# Nanobody designs against large ribosomal subunit protein bL21

The target is bL21 from Bacteroidota, possibly a single domain of it: MYVIVEIAGFQYKVYQDRFVYIPRLKQKEGENVTFNRVLLLERSGDVTIGTPFIKKIQVIGKVLSHIKSDKIIVFKKKRRKGYQIKQGHRQKLTKLKIISINME

The starting nanobody, numbered sequentially along the chain: EVQLVESGGGLVQPGGSLRLSCTASGMISSDFIGGWYRQAPGNQRELAATIWGPRNTKYADSVKGRFTISRDKNTVYLQMNSLKPEDTAVYYCHLLLIPEGGPGGSYWGQGTQVTVSS

Computed backbone of the complex, before any changes:
């Protein structure tokens, strides 16, 4: 069983007892967060597709940690001087554990 | 970058048929939810059909039995049969990319006009 849930404008395929990395949430570590923008439910081979959302389904996640991603290196090439300029950017992420997918 | 190319719209008589296609170009290695939406003048955009994987489909009541959504690789099709004047609208392709373990994206086509008129 999995669902596809919209979190912060992005879609995630989630399973109970697994985690995802999502954009940084304001909730503190250990807090639960409820998501109700569920696009799709798969259960035992049966698929329900929302139009666009399936009503009466909730995804409950627990904030495990707030982290920064690995650096994204952006190369800038300066032809006249022969240097490459490297810039690193790290995204602020939340590690979220999916503790339940509730129907009804 | 993902780009959607739509084709197959046009003018057709009542009772006629059209086949819309939407091909995603760019690097698509992810599963996606495919859909066709439509918007008639003065109305809100509404879902006509949606597909997940090769066989999981859903249709608006107004098009059930007449429209068939399908996909092949990076192309989503809408076969429209028994067309009625009420089906006249701009039809938009929509893809929601669903990568494993990461964020997806939402992509829209530019729209293609379907006009059903005698």
């Amino acid at each position: 069983m999995y669902v596809i849930v919209e979190i912060a404008g992005f879609q995630y395929k989630v399973y109970q007892d697994r985690f995802v990395y999502i954009p940084r949430l304001k909730q503190k570590e250990g807090e639960n967060v409820t998501f109700n923008r569920v696009l799709l439910l798969e259960r035992s081979g049966d698929v329900t597709i929302g139009t666009p959302f399936i009503k009466k389904i909730q995804v409950i996640g627990k904030v495990l940690s707030h982290i920064k991603s690995d650096k994204i290196i952006v190369f800038k090439k300066k032809r006249r001087k022969g240097y490459q300029i490297k810039q690193g950017h790290r995204q602020k992420l939340t590690k979220l554990k999916i503790i339940s997918i509730n129907m009804e | 970058e993902v780009q959607l190319v739509e084709s197959g719209g046009g003018l057709v008589q009542p009772g006629g048929s059209l086949r819309l296609s939407c091909t995603a170009s760019g690097m698509i290695s992810s599963d996606f939810i495919g859909g066709w939406y439509r918007q008639a003048p003065g109305n809100q955009r509404e879902l006509a059909a949606t597909i997940w994987g090769p066989r999981n489909t859903k249709y608006a009541d107004s098009v059930k039995g007449r429209f068939t959504i399908s996909r092949d690789k990076n192309t989503v099709y809408l076969q429209m049969n028994s067309l009625k004047p009420e089906d006249t609208a701009v039809y938009y392709c929509h893809l929601l990319l669903i990568p494993e373990g990461g964020p997806g994206g939402s992509y829209w086509g530019q729209g293609t006009q379907v006009t059903v008129s005698s």

All structures and outcomes here come from a structural model, so they are plausible predictions that no measurement has confirmed.

## Design 1: p.Ile33Arg + p.Leu97Ile + p.Gly102Arg

Ile33 sits in the nanobody's CDR1, and Leu97 and Gly102 in CDR3. None has known contacts, because the starting design, our first incumbent, cannot be placed reliably on the target. The variant is expected to be a weaker binder. Its position is also uncertain, so no contact explains the loss.

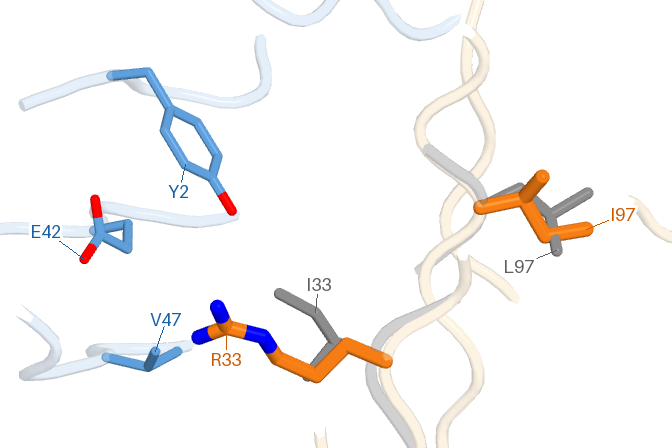
p.Ile33Arg + p.Leu97Ile near target Tyr2, Glu42 and Val47, with the old binder overlaid on the new pose, old side chains gray, new ones orange and target residues blue. Here and below, any dashes link polar atoms that lie close in one sampled model; the text follows the consensus of the predictions, so the two can differ.

## Design 2: p.Trp52Ile

This exchanges a large CDR2 aromatic, whose partners are unknown, for a branched aliphatic side chain. The prediction is a weaker binder. Losing a broad ring surface may matter, but the docking remains too uncertain to show it.

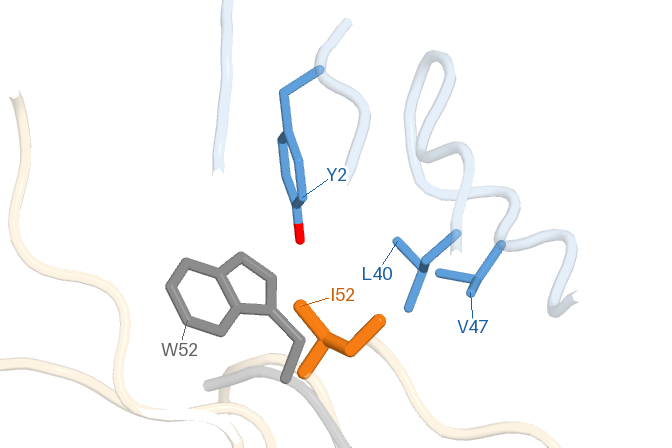
p.Trp52Ile near target Tyr2, Leu40 and Val47, with the old binder overlaid on the new pose.

## Design 3: p.Phe32Tyr + p.Ile33Phe

Two CDR1 neighbors without assignable contacts change together, one gaining a hydroxyl and the other a ring. Expected binding is about the same as the incumbent's. No dependable binding mode appears, so we learn little about either position.

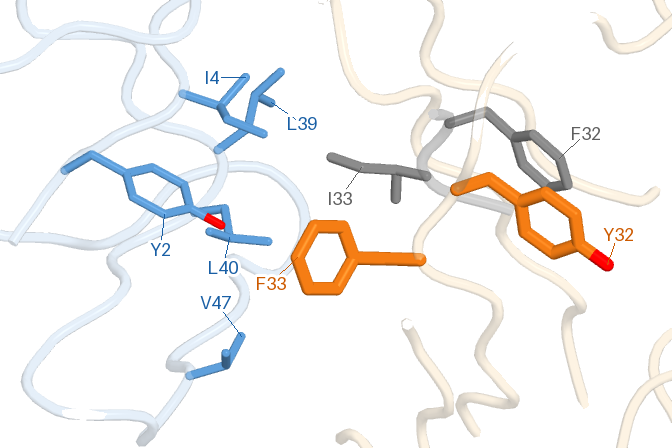
p.Phe32Tyr + p.Ile33Phe with target Tyr2, Ile4, Leu39, Leu40 and Val47.

## Design 4: p.Trp52Phe

Trp52, still without identifiable partners, becomes a smaller aromatic. This design is expected to be neither a stronger nor a weaker binder. Set beside isoleucine, that hints that a ring is useful here, though the complex is still undefined.

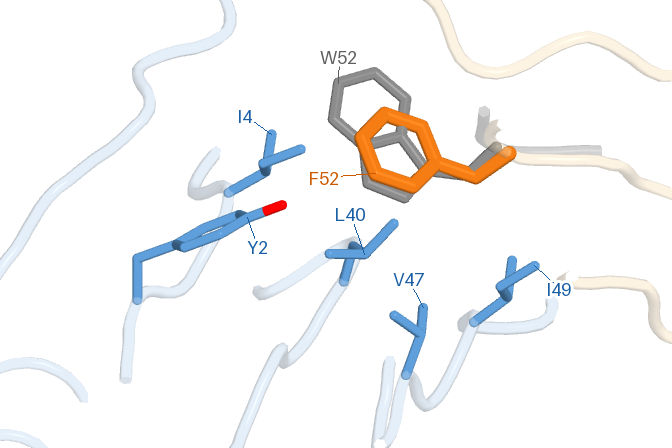
p.Trp52Phe with target Tyr2, Ile4, Leu40, Val47 and Ile49.

## Design 5: p.Ile33Asp + p.Leu97Thr + p.Gly102Asp

The three positions from design 1, their contacts unknown, now receive acidic or polar side chains. A weaker binder is expected, again with no trustworthy placement. Charges of both signs have now fared poorly at 33 and 102, though always alongside other replacements.

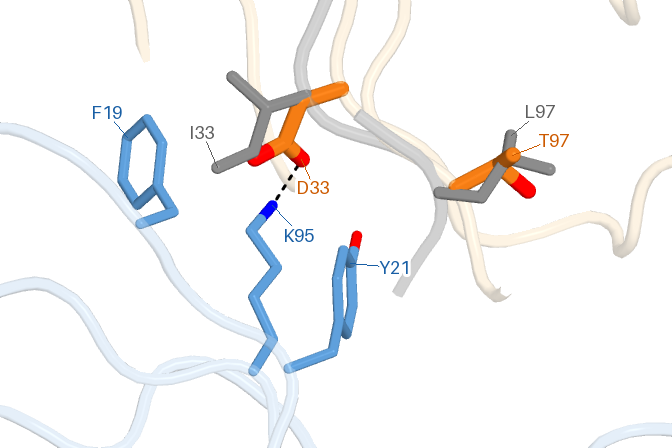
p.Ile33Asp + p.Leu97Thr near target Phe19, Tyr21 and Lys95, with the old binder overlaid on the new pose.

## Design 6: p.Thr50Arg

Thr50, a small CDR2 residue with no established partner, becomes long and positively charged. The model points to a weaker binder. Bulk or charge could be responsible, but there are no reliable contacts to tell us.

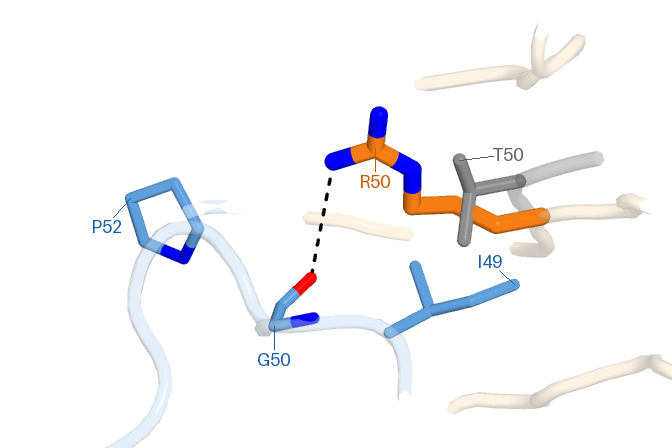
p.Thr50Arg with target Ile49, Gly50 and Pro52.

## Design 7: p.Ile98Thr + p.Pro103Arg + p.Gly104Thr

These three CDR3 residues likewise have no defined contacts. The result is expected to be a weaker binder, so the starting design stays the incumbent. The variant cannot be positioned with confidence either. Proline and glycine have unusual backbone preferences, so replacing both may disturb the loop's shape.

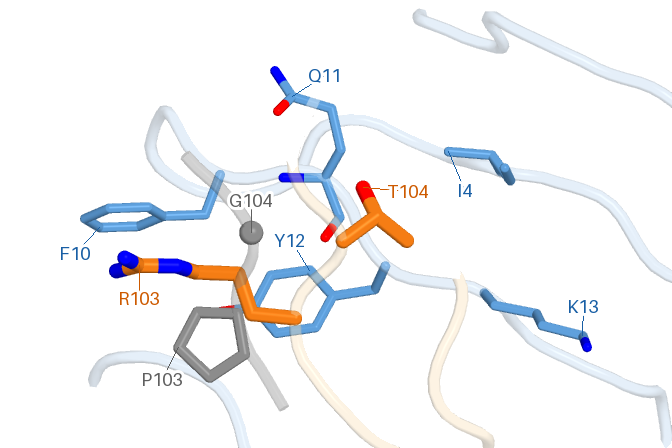
p.Pro103Arg + p.Gly104Thr with target Ile4, Phe10, Gln11, Tyr12 and Lys13.

## Design 8: p.Asn56Trp + p.Gly105His

Rings replace Asn56 in CDR2 and Gly105 in CDR3, neither of which has a known partner. This design is expected to be a stronger binder and becomes the incumbent.

The nanobody now docks in a defined way. Trp56 rests against target Val47, while His105 makes no consistent contact. An indole covers a nonpolar side chain better than an amide can, which may help anchor CDR2. However, His105 could act through loop shape, and the two are not tested separately.

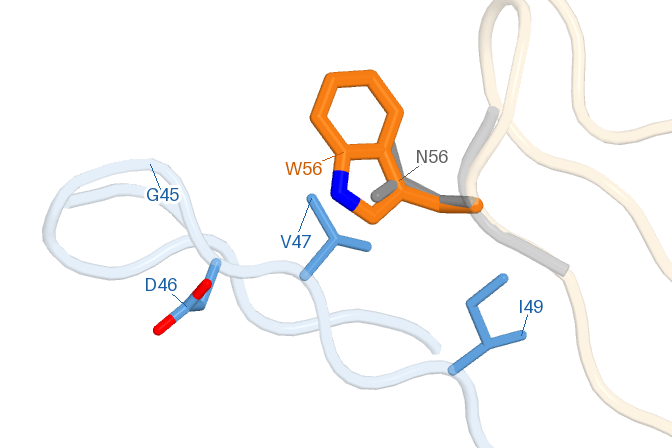
p.Asn56Trp with target Gly45, Asp46, Val47 and Ile49.

## Design 9: p.Trp52Phe + p.Gly102Asp + p.Gly104Asn

In the new incumbent, Trp52 hydrogen-bonds to target Tyr2 and lies against target Ile4, Leu40 and Val47. Gly102 grazes target Gln11 and Tyr12, and Gly104 forms a main-chain hydrogen bond with the backbone of that Gln11.

The prediction is a much weaker binder, and the defined docking is lost. Phenylalanine lacks the indole NH, and side chains on the two glycines could distort CDR3 where it meets a target strand. Any of the three might contribute.

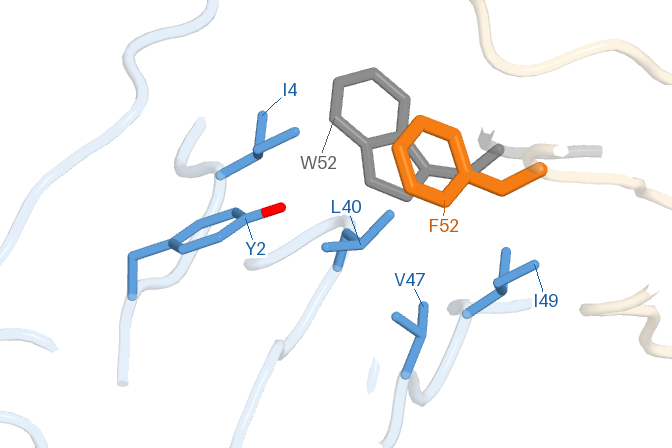
p.Trp52Phe with target Tyr2, Ile4, Leu40, Val47 and Ile49.

## Design 10: p.Trp52Leu

Here only Trp52 changes, the residue that bonds to target Tyr2 and covers target Ile4, Leu40 and Val47. With leucine, the nanobody is expected to be a far weaker binder, and it has no reliable placement. Hydrophobicity alone seems insufficient: like isoleucine earlier, leucine probably cannot span the patch that the broad indole covers.

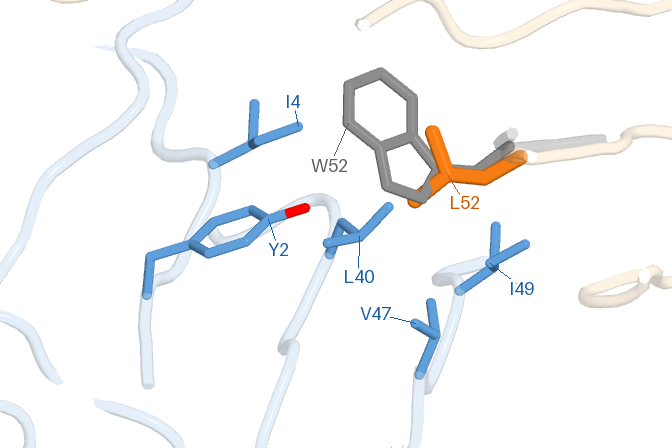
p.Trp52Leu with target Tyr2, Ile4, Leu40, Val47 and Ile49.

## Design 11: p.Ile33Thr + p.Thr50Tyr + p.Gly102His

Ile33 contacts target Ile4, Thr50 contacts target Ile49, and Gly102 brushes target Gln11 and Tyr12. A much weaker binder is expected from this combination. The complex becomes uncertain again. Threonine brings polarity to a nonpolar contact, and the two new rings may not fit, but their effects cannot be separated.

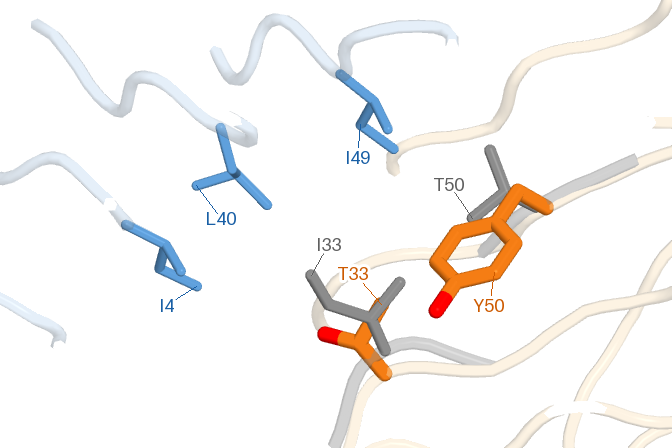
p.Ile33Thr + p.Thr50Tyr near target Ile4, Leu40 and Ile49, with the variant overlaid on the earlier design's pose.

## Design 12: p.Ile33Phe

Ile33, which touches target Ile4, becomes aromatic with no other change. The expected result is a stronger binder, and it takes over as the incumbent.

Phe33 keeps the Ile4 contact and also reaches target Leu40 and Ile49, so the ring probably fills this hydrophobic patch more completely. Elsewhere, nanobody Asp31 gains a salt bridge to target Lys13, and Thr50 loses contact with target Ile49. The same replacement is part of the neutral design 3, so its benefit may depend on having a settled binding mode.

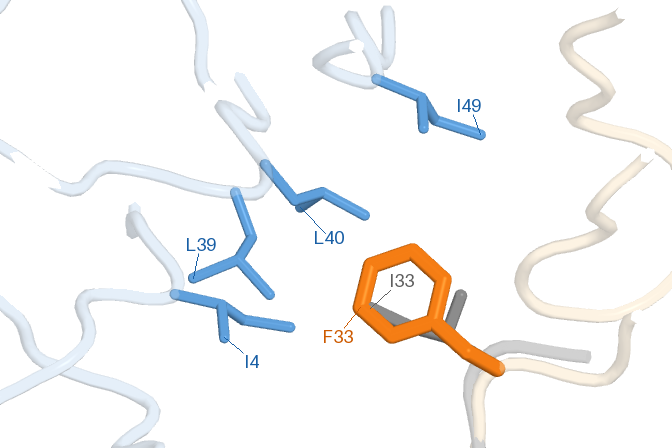
p.Ile33Phe with target Ile4, Leu39, Leu40 and Ile49.

## Design 13: p.Trp52Tyr + p.Pro103Ser

Trp52 still bonds to target Tyr2 and covers target Ile4, Leu40 and Val47, while Pro103 sits against target Phe10 and Tyr12. Together, these replacements are expected to give a much weaker binder.

Tyr52 retains those contacts except Val47, and Ser103 keeps both aromatic partners. Phe33 even picks up target Leu39, and the nanobody's framework Leu47 reaches target Thr51. Such modest shifts hardly explain so large a drop. A smaller ring at 52 or a more flexible CDR3 may be the cause.

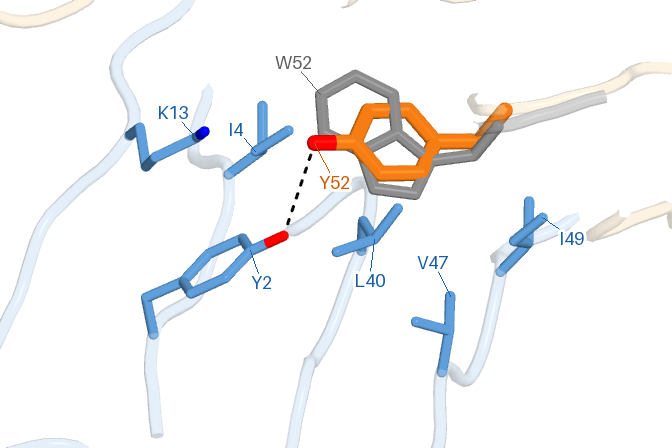
p.Trp52Tyr with target Tyr2, Ile4, Lys13, Leu40, Val47 and Ile49.

## Design 14: p.Phe32Tyr + p.Lys58Ser + p.Gly101Ser

Lys58 in CDR2 lies against target Ile49 and Thr51. Neither Phe32 in CDR1 nor Gly101 in CDR3 touches the target consistently. This variant is expected to be a much stronger binder, and all three replacements enter the incumbent.

Ser58 stays against target Ile49 and hydrogen-bonds to target Thr51, while Tyr32 and Ser101 remain without stable contacts. Phe33 adds target Leu39, and framework Leu47 meets target Thr51 and Pro52. Trp52 gives up its bond to target Tyr2 and its contact with target Val47. A short, neutral residue at 58 may let the surfaces settle closer, although the other two replacements could help by shaping their loops.

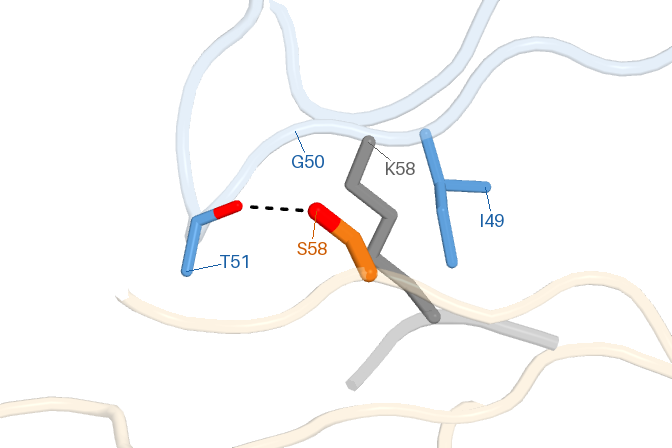
p.Lys58Ser with target Ile49, Gly50 and Thr51.

## Design 15: p.Tyr59Val + p.Leu96Phe + p.Gly102Leu

Tyr59 in CDR2 only skims target Thr51. In CDR3, Leu96 rests on target Gln11, and Gly102 lightly contacts target Gln11 and Tyr12. The model predicts a far weaker binder, with no dependable docking. Added bulk at 96 and 102 could crowd the target strand, or losing Tyr59 could unsettle the nanobody itself.

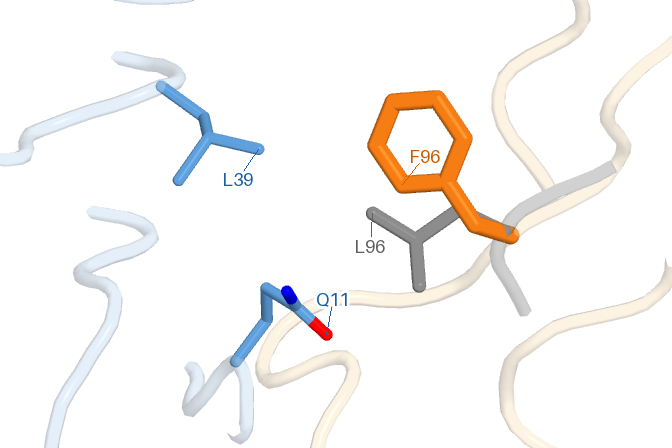
p.Leu96Phe near target Gln11 and Leu39, with the variant overlaid on the earlier design's pose.

## Design 16: p.Ser58Asp

Ser58, which touches target Ile49 and hydrogen-bonds to target Thr51, becomes acidic. This one is expected to be a weaker binder. Asp58 preserves both interactions, so the contacts do not account for the decline. One possibility is the cost of stripping water from a charged group beside a nonpolar side chain.

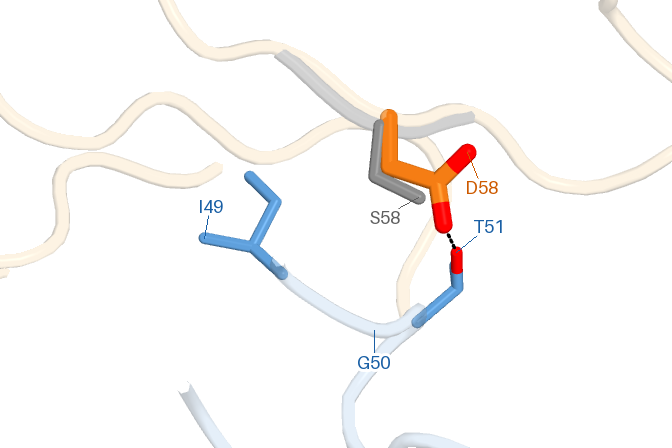
p.Ser58Asp with target Ile49, Gly50 and Thr51.

## Design 17: p.Phe33Leu + p.Ser58Asp

Phe33 covers target Ile4, Leu39, Leu40 and Ile49, and Ser58 engages target Ile49 and Thr51. Against the incumbent, a much weaker binder is expected.

Leu33 loses target Ile4 and only grazes the other partners. Asp58 now just leans on target Thr51, without the hydrogen bond, while Trp52 regains target Val47. The drop exceeds that of p.Ser58Asp alone, which suggests that leucine, like isoleucine, fills the patch less well than phenylalanine.

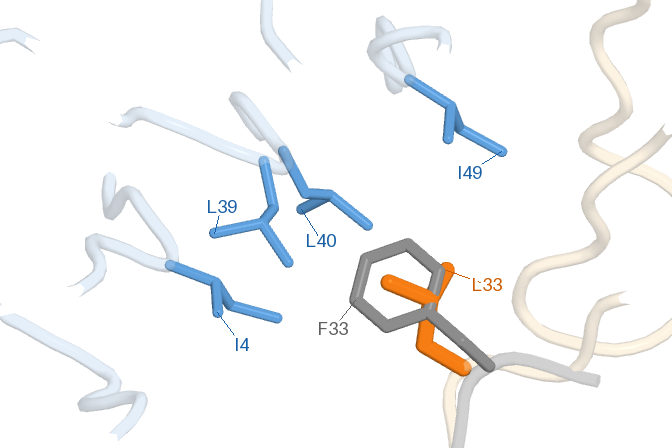
p.Phe33Leu with target Ile4, Leu39, Leu40 and Ile49.

## What this target wants from a binder

The best overall is design 14, carrying p.Phe32Tyr + p.Ile33Phe + p.Asn56Trp + p.Lys58Ser + p.Gly101Ser + p.Gly105His. It has a confidently modelled interface and is expected to be a much stronger binder than the start.

Its sequence: EVQLVESGGGLVQPGGSLRLSCTASGMISSDYFGGWYRQAPGNQRELAATIWGPRWTSYADSVKGRFTISRDKNTVYLQMNSLKPEDTAVYYCHLLLIPESGPGHSYWGQGTQVTVSS

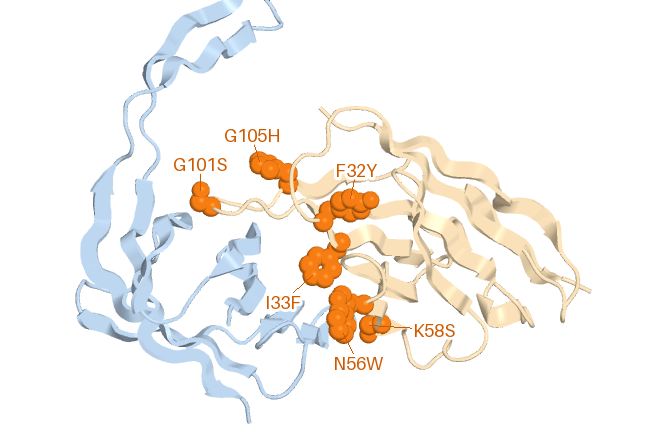
The whole final complex, with the target pale blue, the binder pale orange and side chains that differ from the start as orange spheres.

The predictions favor broad aromatic side chains over the target's hydrophobic strand surface. Nanobody Phe33 and Trp52 share target Ile4, Leu40 and Ile49, with Phe33 extending to target Leu39 and Trp56 covering target Val47. Single replacements support positions 33 and 52 most directly. Beside this patch, a small, neutral hydrogen-bonding residue at 58 suits target Thr51, while framework Leu47 lies against target Thr51 and Pro52.

CDR3 holds the adjoining stretch of the target with its original residues. Leu96 contacts target Gln11, Ile98 contacts target Ile4 and Lys13, and Glu100 makes a salt bridge to that lysine and a hydrogen bond to target Tyr15. Pro103 sits against target Phe10 and Tyr12, and Gly104 pairs with the backbone of target Gln11.

The predictions argue against aliphatic residues in place of the rings at 33 and 52, aspartate at 58 and arginine at 50. They also favor leaving Gly102, Pro103 and Gly104 alone, though more tentatively: every design that alters them is expected to be a weaker binder, but none changes one in isolation.